Client: The target is small ribosomal subunit protein bS20 from Planctomycetota.

Target sequence: MAHSLSAKKRVRQNVKRRQRNRARKSMVRTAIKKFELAVRNHEVQEAEQYYLAVQRRIDKVAAKGTMHKNTASRTKARMAKKLQELQGKEQAG

Starting minibinder: MSPALRRLLAQYAEAEAAGDKRRARRVHRRFLRRLRREYEESGGAMTEEEYRRIRRYARAVAAAD

Modelled complex:
Amino acid sequence: MAHSLSAKKRVRQNVKRRQRNRARKSMVRTAIKKFELAVRNHEVQEAEQYYLAVQRRIDKVAAKGTMHKNTASRTKARMAKKLQELQGKEQAG
Amino acid sequence: MSPALRRLLAQYAEAEAAGDKRRARRVHRRFLRRLRREYEESGGAMTEEEYRRIRRYARAVAAAD
Repeated sequence: MAHSLSAKKRVRQNVKRRQRNRARKSMVRTAIKKFELAVRNHEVQEAEQYYLAVQRRIDKVAAKGTMHKNTASRTKARMAKKLQELQGKEQAG
Repeated sequence: MSPALRRLLAQYAEAEAAGDKRRARRVHRRFLRRLRREYEESGGAMTEEEYRRIRRYARAVAAAD
């Protein structure tokens, strides 16, 4: 039996979707790295801005199914803890 | 950091998180230009130490790609 034109279209669309998902994962990983750089350097306002941007991106990536919900939750919790510790040190100083 | 610098930093972080490298580079240049202008025009409100700290972070972030 010959494949339908709709089946061939689905294959092409799946390849594009997977490429987008890979790019989304890479962008999230890079943004987390830059957030962690701000934390390491004690740059509170910078860490706050990257935290907001990364949180929004993680939520989008999890909603698309690119990242497992549990992984997204653990990542957000880790970042929140690091930010809270950084903000607490600023006040204590 | 001034509200203008915070706004530019937020725009940079968003462009980076979205993968919009062209916009990120453009905003990064605007951030550095604004930072230098504020330092030069601050009348001492931004110390040289604060200026170099913020500049170092911005350069490190750009190099982390």

Consultant: Every structure and outcome here reflects a computed view of the interface, not a laboratory measurement.

Client: What happens with tyrosine in place of the binder's Ala17, lysine in place of Tyr57 and aspartate in place of Val61?

Consultant: They are predicted to impair binding. No reliable pose emerges. Originally, Tyr57 rests against target Leu37, Ala38, Glu43 and Glu46, and Val61 against Lys34 and Tyr50. Charges may suit this partly nonpolar surface poorly.

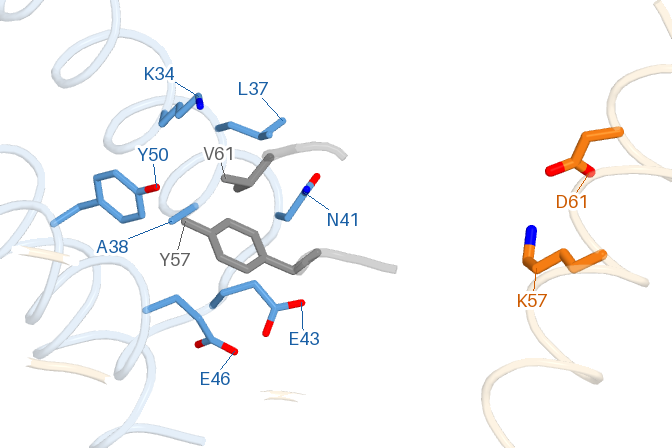
Lysine and aspartate in place of Tyr57 and Val61, overlaid on the earlier pose near target Leu37 and Tyr50, with old side chains gray, new ones orange and target residues blue. These views use one predicted model apiece and draw its polar contacts as dashes; a bond that most other predictions lack is treated as absent in the text.

Client: And tyrosine in place of Ala13?

Consultant: Predicted binding improves greatly, making this the running best. Ala13 touched target Tyr50; the larger ring meets Lys34 instead. The binder shifts, and its Arg6 reaches target Gln45 and Glu46, so repositioning may supply part of the gain.

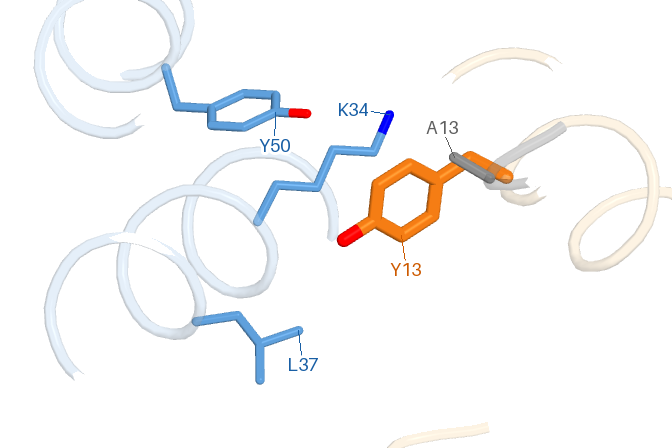
Tyrosine in place of Ala13 near target Lys34 and Tyr50, with the old binder overlaid on the new pose.

Client: Lysine in place of Ile54, with methionine in place of Ala64?

Consultant: Predicted binding hardly changes, so neither is kept. Lys54 forms salt bridges with target Glu43 and Glu46, and Met64 lies against Lys33, Lys34 and Leu37. The binder shifts and loses those Arg6 interactions, perhaps cancelling the gains.

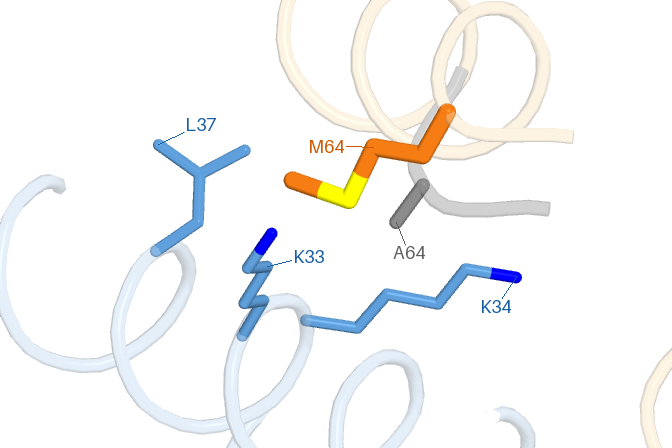
Methionine in place of Ala64 near target Lys33, Lys34 and Leu37, in the new pose.

Client: Glutamate in place of Ala17, tyrosine in place of Phe31 and lysine in place of Ile54?

Consultant: This mutant is predicted to impair binding severely. It has no dependable pose, and the replaced residues made little or no target contact, so contacts don't explain the drop.

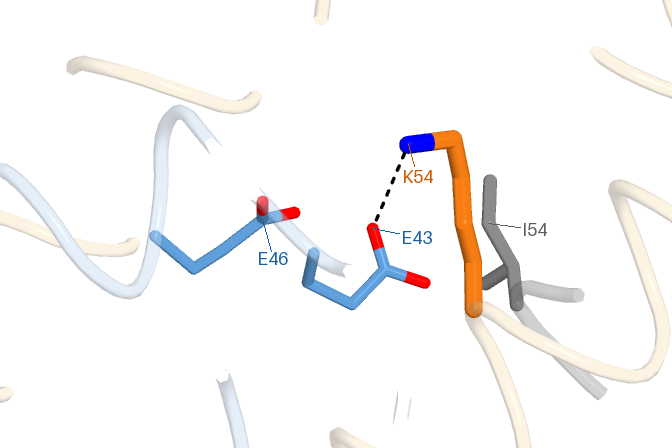
Lysine in place of Ile54 near target Glu43 and Glu46.

Client: What about isoleucine in place of Tyr13?

Consultant: Modelled binding holds level, and Tyr13 stays. In a shifted pose, Ile13 contacts target Gln49 and Tyr50, while binder Glu16 takes over the packing against target Lys34, apparently an even trade.

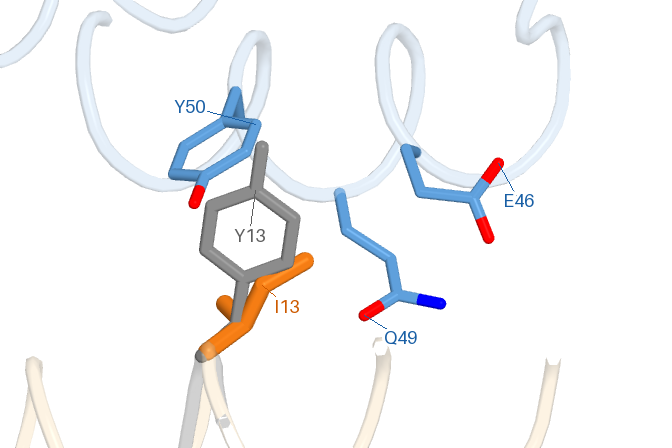
Isoleucine in place of Tyr13 near target Gln49 and Tyr50, in the new pose.

Client: Asparagine in place of Tyr57 and phenylalanine in place of Val61?

Consultant: The pair is predicted to impair binding sharply. Its placement is uncertain. Asparagine probably cannot reproduce the ring's packing against target Leu37 and Ala38, though added bulk at 61 could also matter.

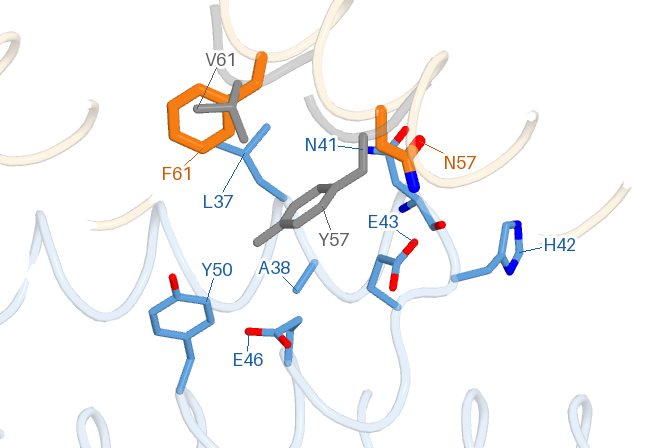
Asparagine and phenylalanine in place of Tyr57 and Val61, overlaid on the earlier pose near target Leu37 and Ala38.

Client: Methionine in place of Ala64, alone?

Consultant: Predicted binding is much impaired. Ala64 touched target Leu37 and hydrogen-bonded through its backbone to Lys33. The mutant has no trustworthy pose, and these contacts don't explain why methionine was tolerated alongside Lys54.

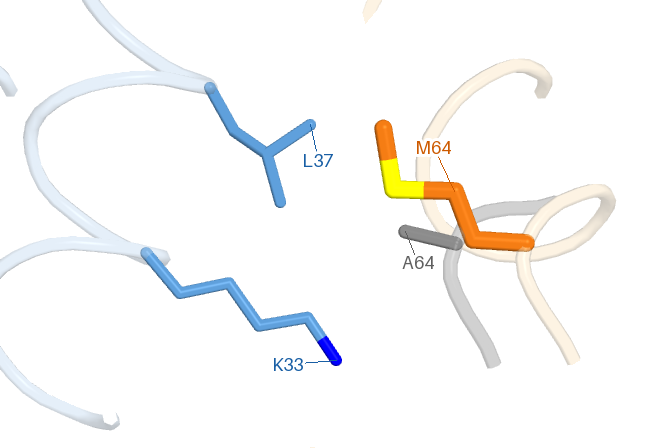
Methionine in place of Ala64, overlaid on the earlier pose near target Lys33 and Leu37.

Client: Isoleucine in place of Tyr13, tyrosine in place of Phe31 and lysine in place of Ile54?

Consultant: Together they are predicted to improve binding, and all enter the running best. The pose shifts: Ile13 meets target Gln49 and Tyr50, Lys54 pairs with Glu43 and Glu46, and Tyr31 only grazes Glu46. Lysine plausibly suits this acidic patch better than isoleucine did, but its contribution isn't isolated.

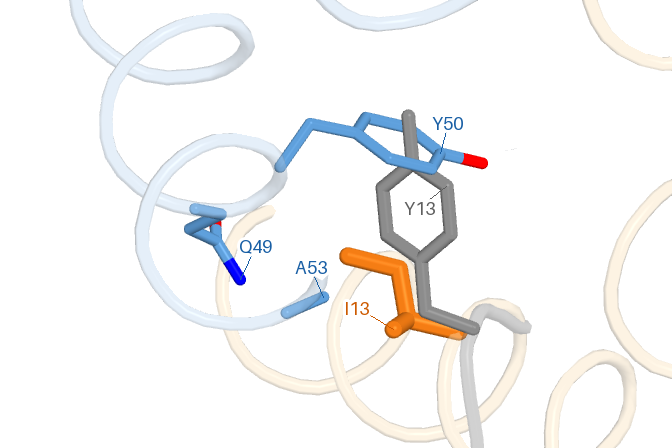
Isoleucine in place of Tyr13 near target Gln49, Tyr50 and Ala53, in the new pose.

Client: Valine in place of Ile13, lysine in place of Glu16 and valine in place of Tyr57?

Consultant: These are predicted to impair binding heavily. Val13 still touches target Tyr50, but Lys16 forfeits the salt bridge to Lys34 and the hydrogen bond to Tyr50. Val57 reaches only target Asn41, abandoning the ring's broad footprint.

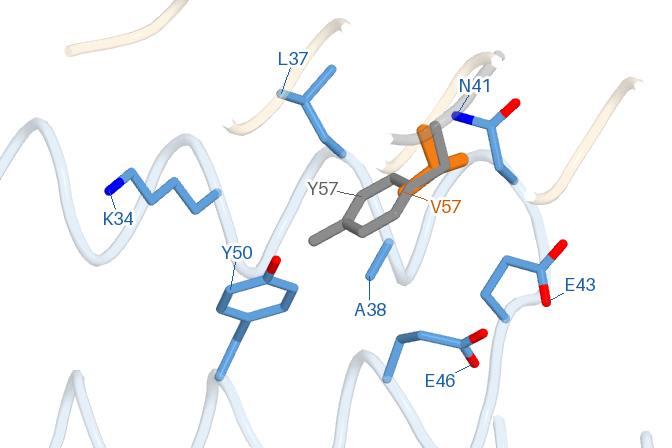
Valine in place of Tyr57 near target Leu37, Ala38 and Asn41.

Client: Tryptophan in place of Ala17, and aspartate in place of both Tyr57 and Ala64?

Consultant: Expected binding is greatly impaired. No convincing pose appears. Both alanines were marginal at the interface, so replacing the packed ring with a short acid is a likely cause, although tryptophan's bulk may contribute.

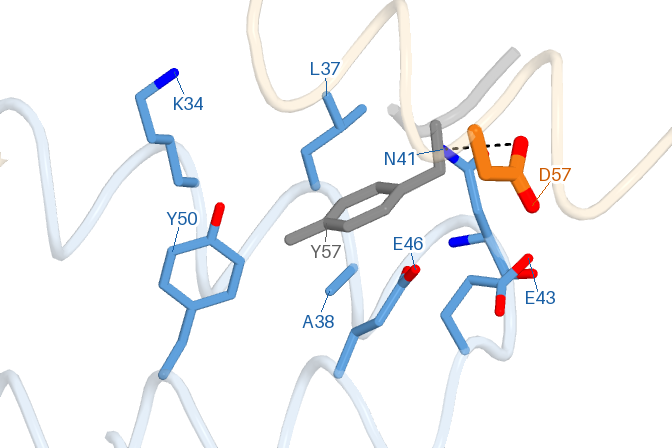
Aspartate in place of Tyr57 near target Leu37, Glu43 and Glu46.

Client: Valine in place of Ile13, with methionine in place of Ala64?

Consultant: This mutant is predicted to improve binding and becomes the running best. Val13 retains target Gln49 and Tyr50, while Met64 lies along Lys33 and Lys34, which alanine merely brushed. Binder Glu14 and Ala17 also engage target Arg57. Given its earlier results, methionine's value seems to depend on the surrounding residues.

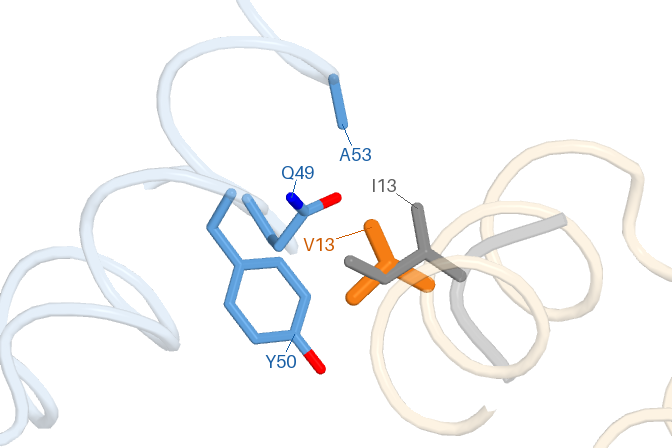
Valine in place of Ile13 near target Gln49 and Tyr50.

Client: Histidine in place of Arg53, tyrosine in place of Lys54 and arginine in place of Tyr57?

Consultant: They are predicted to impair binding badly. The pose is unresolved. Arg53 paired with target Glu43, and Lys54 with Glu43 and Glu46; removing both along with the ring at 57 probably unseats the binder's third helix.

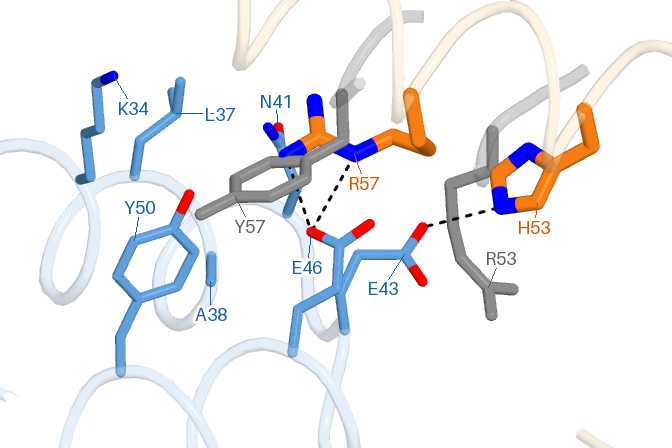
Arginine and histidine in place of Tyr57 and Arg53 near target Glu43 and Glu46.

Client: Aspartate in place of Ala17 and lysine in place of Tyr57?

Consultant: Predicted binding is strongly impaired. Both form salt bridges, Asp17 with target Arg56 and Arg57, and Lys57 with Glu43. These apparently cannot repay the losses, which include tyrosine's packing and its hydrogen bond to the target's Lys34 backbone.

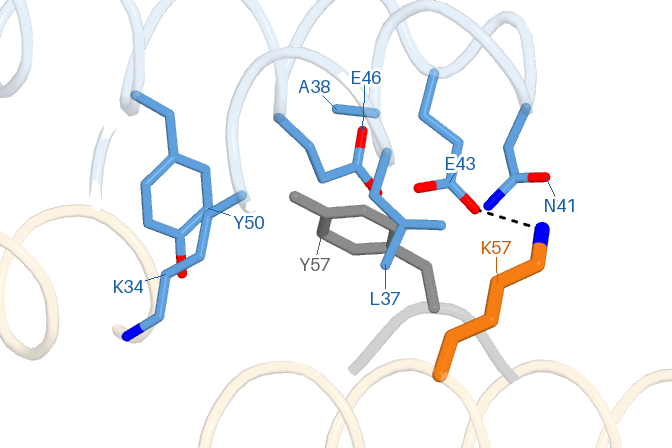
Lysine in place of Tyr57 near target Lys34, Asn41 and Glu43.

Client: Tyrosine in place of Glu16, aspartate in place of Val61 and leucine in place of Met64?

Consultant: A large impairment of binding is predicted. No pose is credible. All three original residues contacted target Lys34, suggesting that the fit around this lysine matters.

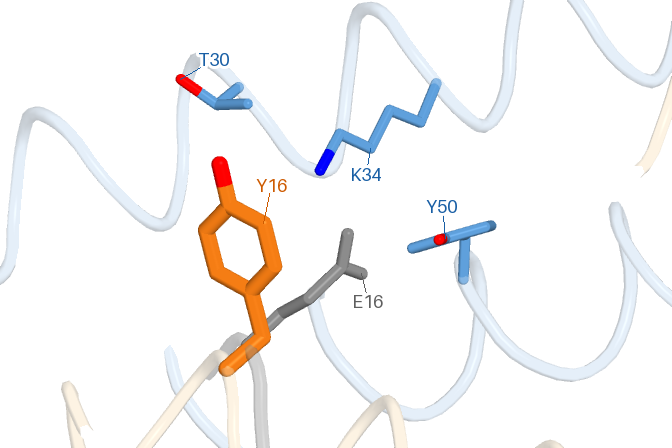
Tyrosine in place of Glu16, overlaid on the earlier pose near target Lys34 and Tyr50.

Client: Lysine in place of Ala10, glycine in place of Glu14 and tryptophan in place of Val61?

Consultant: This combination is predicted to impair binding severely. Without a reliable pose, the reasons are tentative: glycine removes the salt bridge to target Arg57 and may loosen the first helix, while tryptophan may crowd target Lys34.

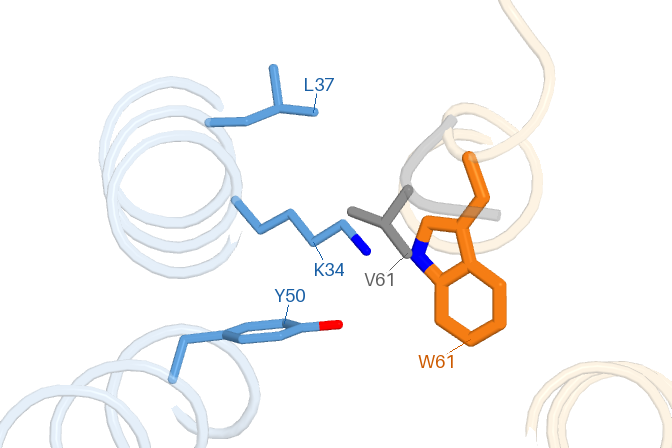
Tryptophan in place of Val61, overlaid on the earlier pose near target Lys34, Leu37 and Tyr50.

Client: Lysine in place of Leu9 and isoleucine in place of Gly19?

Consultant: Modelled binding is greatly impaired. Lys9 pairs with target Glu43 and Glu46 but gives up leucine's packing against Gln45 and Gln49. Ile19 reaches target Met27, yet might strain a binder loop where glycine allowed flexibility.

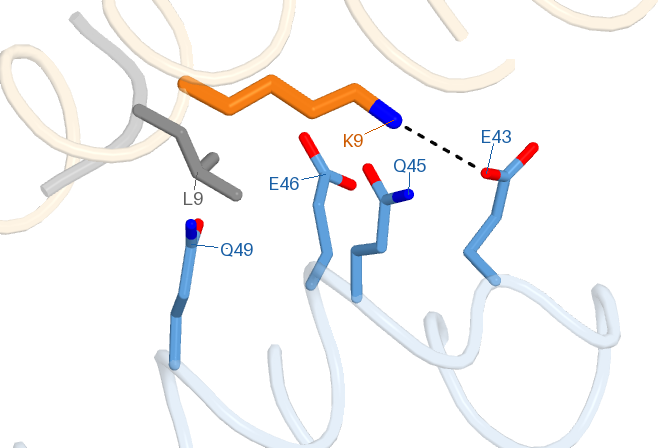
Lysine in place of Leu9 near target Glu43, Gln45, Glu46 and Gln49.

Client: Lysine in place of Glu16 and phenylalanine in place of Tyr57?

Consultant: The two are predicted to impair binding. Phenylalanine preserves the ring's packing, perhaps limiting the damage, but lacks the hydroxyl that bonded to the target's Lys34 backbone. Lys16 loses glutamate's polar links to target Lys34 and Tyr50.

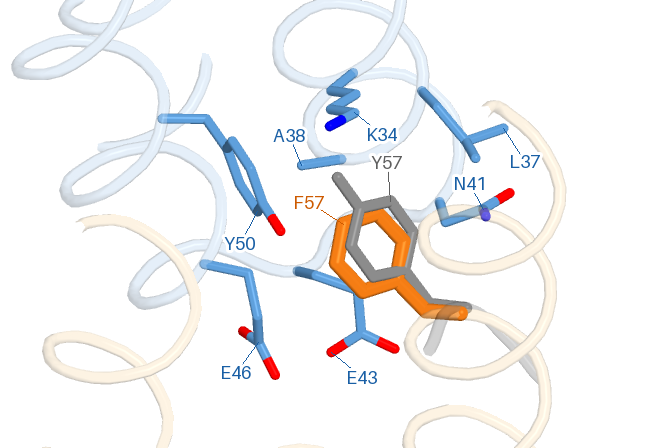
Phenylalanine in place of Tyr57 near target Lys34, Leu37 and Tyr50.

Client: Methionine in place of Tyr12 and aspartate in place of Arg53?

Consultant: Predicted binding is essentially unchanged, so the running best stands. Either residue at 12 only skims target Tyr50. Asp53 puts a like charge beside target Glu43 where there was a salt bridge, suggesting that bridge is dispensable.

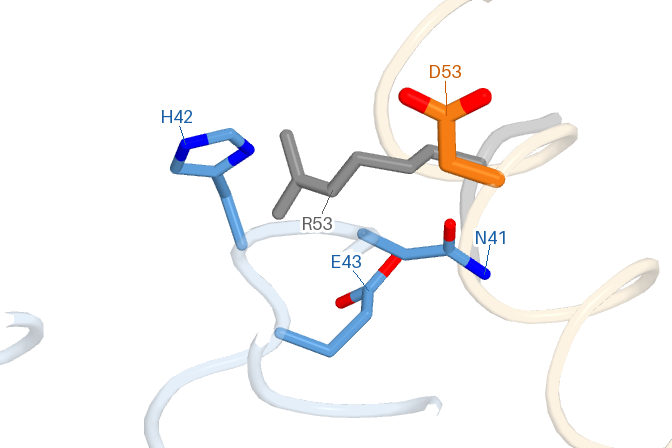
Aspartate in place of Arg53 near target Asn41, His42 and Glu43.

Client: Which design is best overall?

Consultant: The mutant carrying Val13, Tyr31, Lys54 and Met64 is predicted to bind far better than the start, with a confidently modelled interface.

Its sequence: MSPALRRLLAQYVEAEAAGDKRRARRVHRRYLRRLRREYEESGGAMTEEEYRRKRRYARAVAAMD

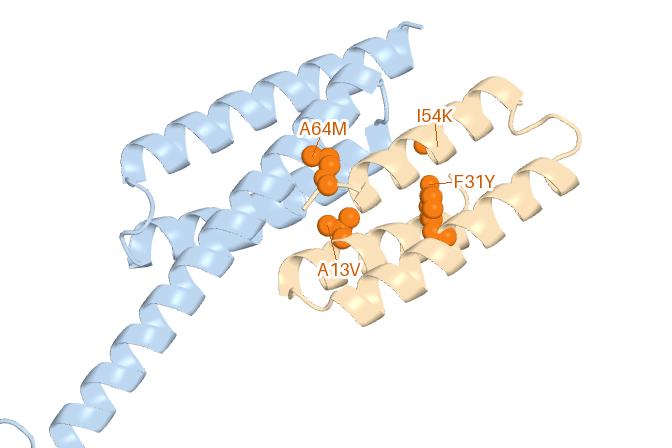
The final complex, with the target pale blue, the binder pale orange and side chains differing from the start as orange spheres.

Client: What does this target want from a binder?

Consultant: The predictions favor tyrosine at binder position 57, covering target Leu37, Ala38, Glu43, Glu46 and Tyr50 and hydrogen-bonding to the Lys34 backbone. Around it they favor complementary charges: Glu16 for target Lys34, Lys54 for target Glu43 and Glu46, and Glu14 for target Arg57. Nonpolar side chains complete the fit, with Leu9 and Val13 along the target's Gln45 to Tyr50 stretch, small Ala17 against its Arg57, and Val61 and, in this setting, Met64 against its Lys34.

They disfavor replacing Tyr57, reversing the charge at 16, or putting bulk or charge at 17 or 61, although those substitutions all came in combination. Above all, they argue against trading broad packing for an extra salt bridge.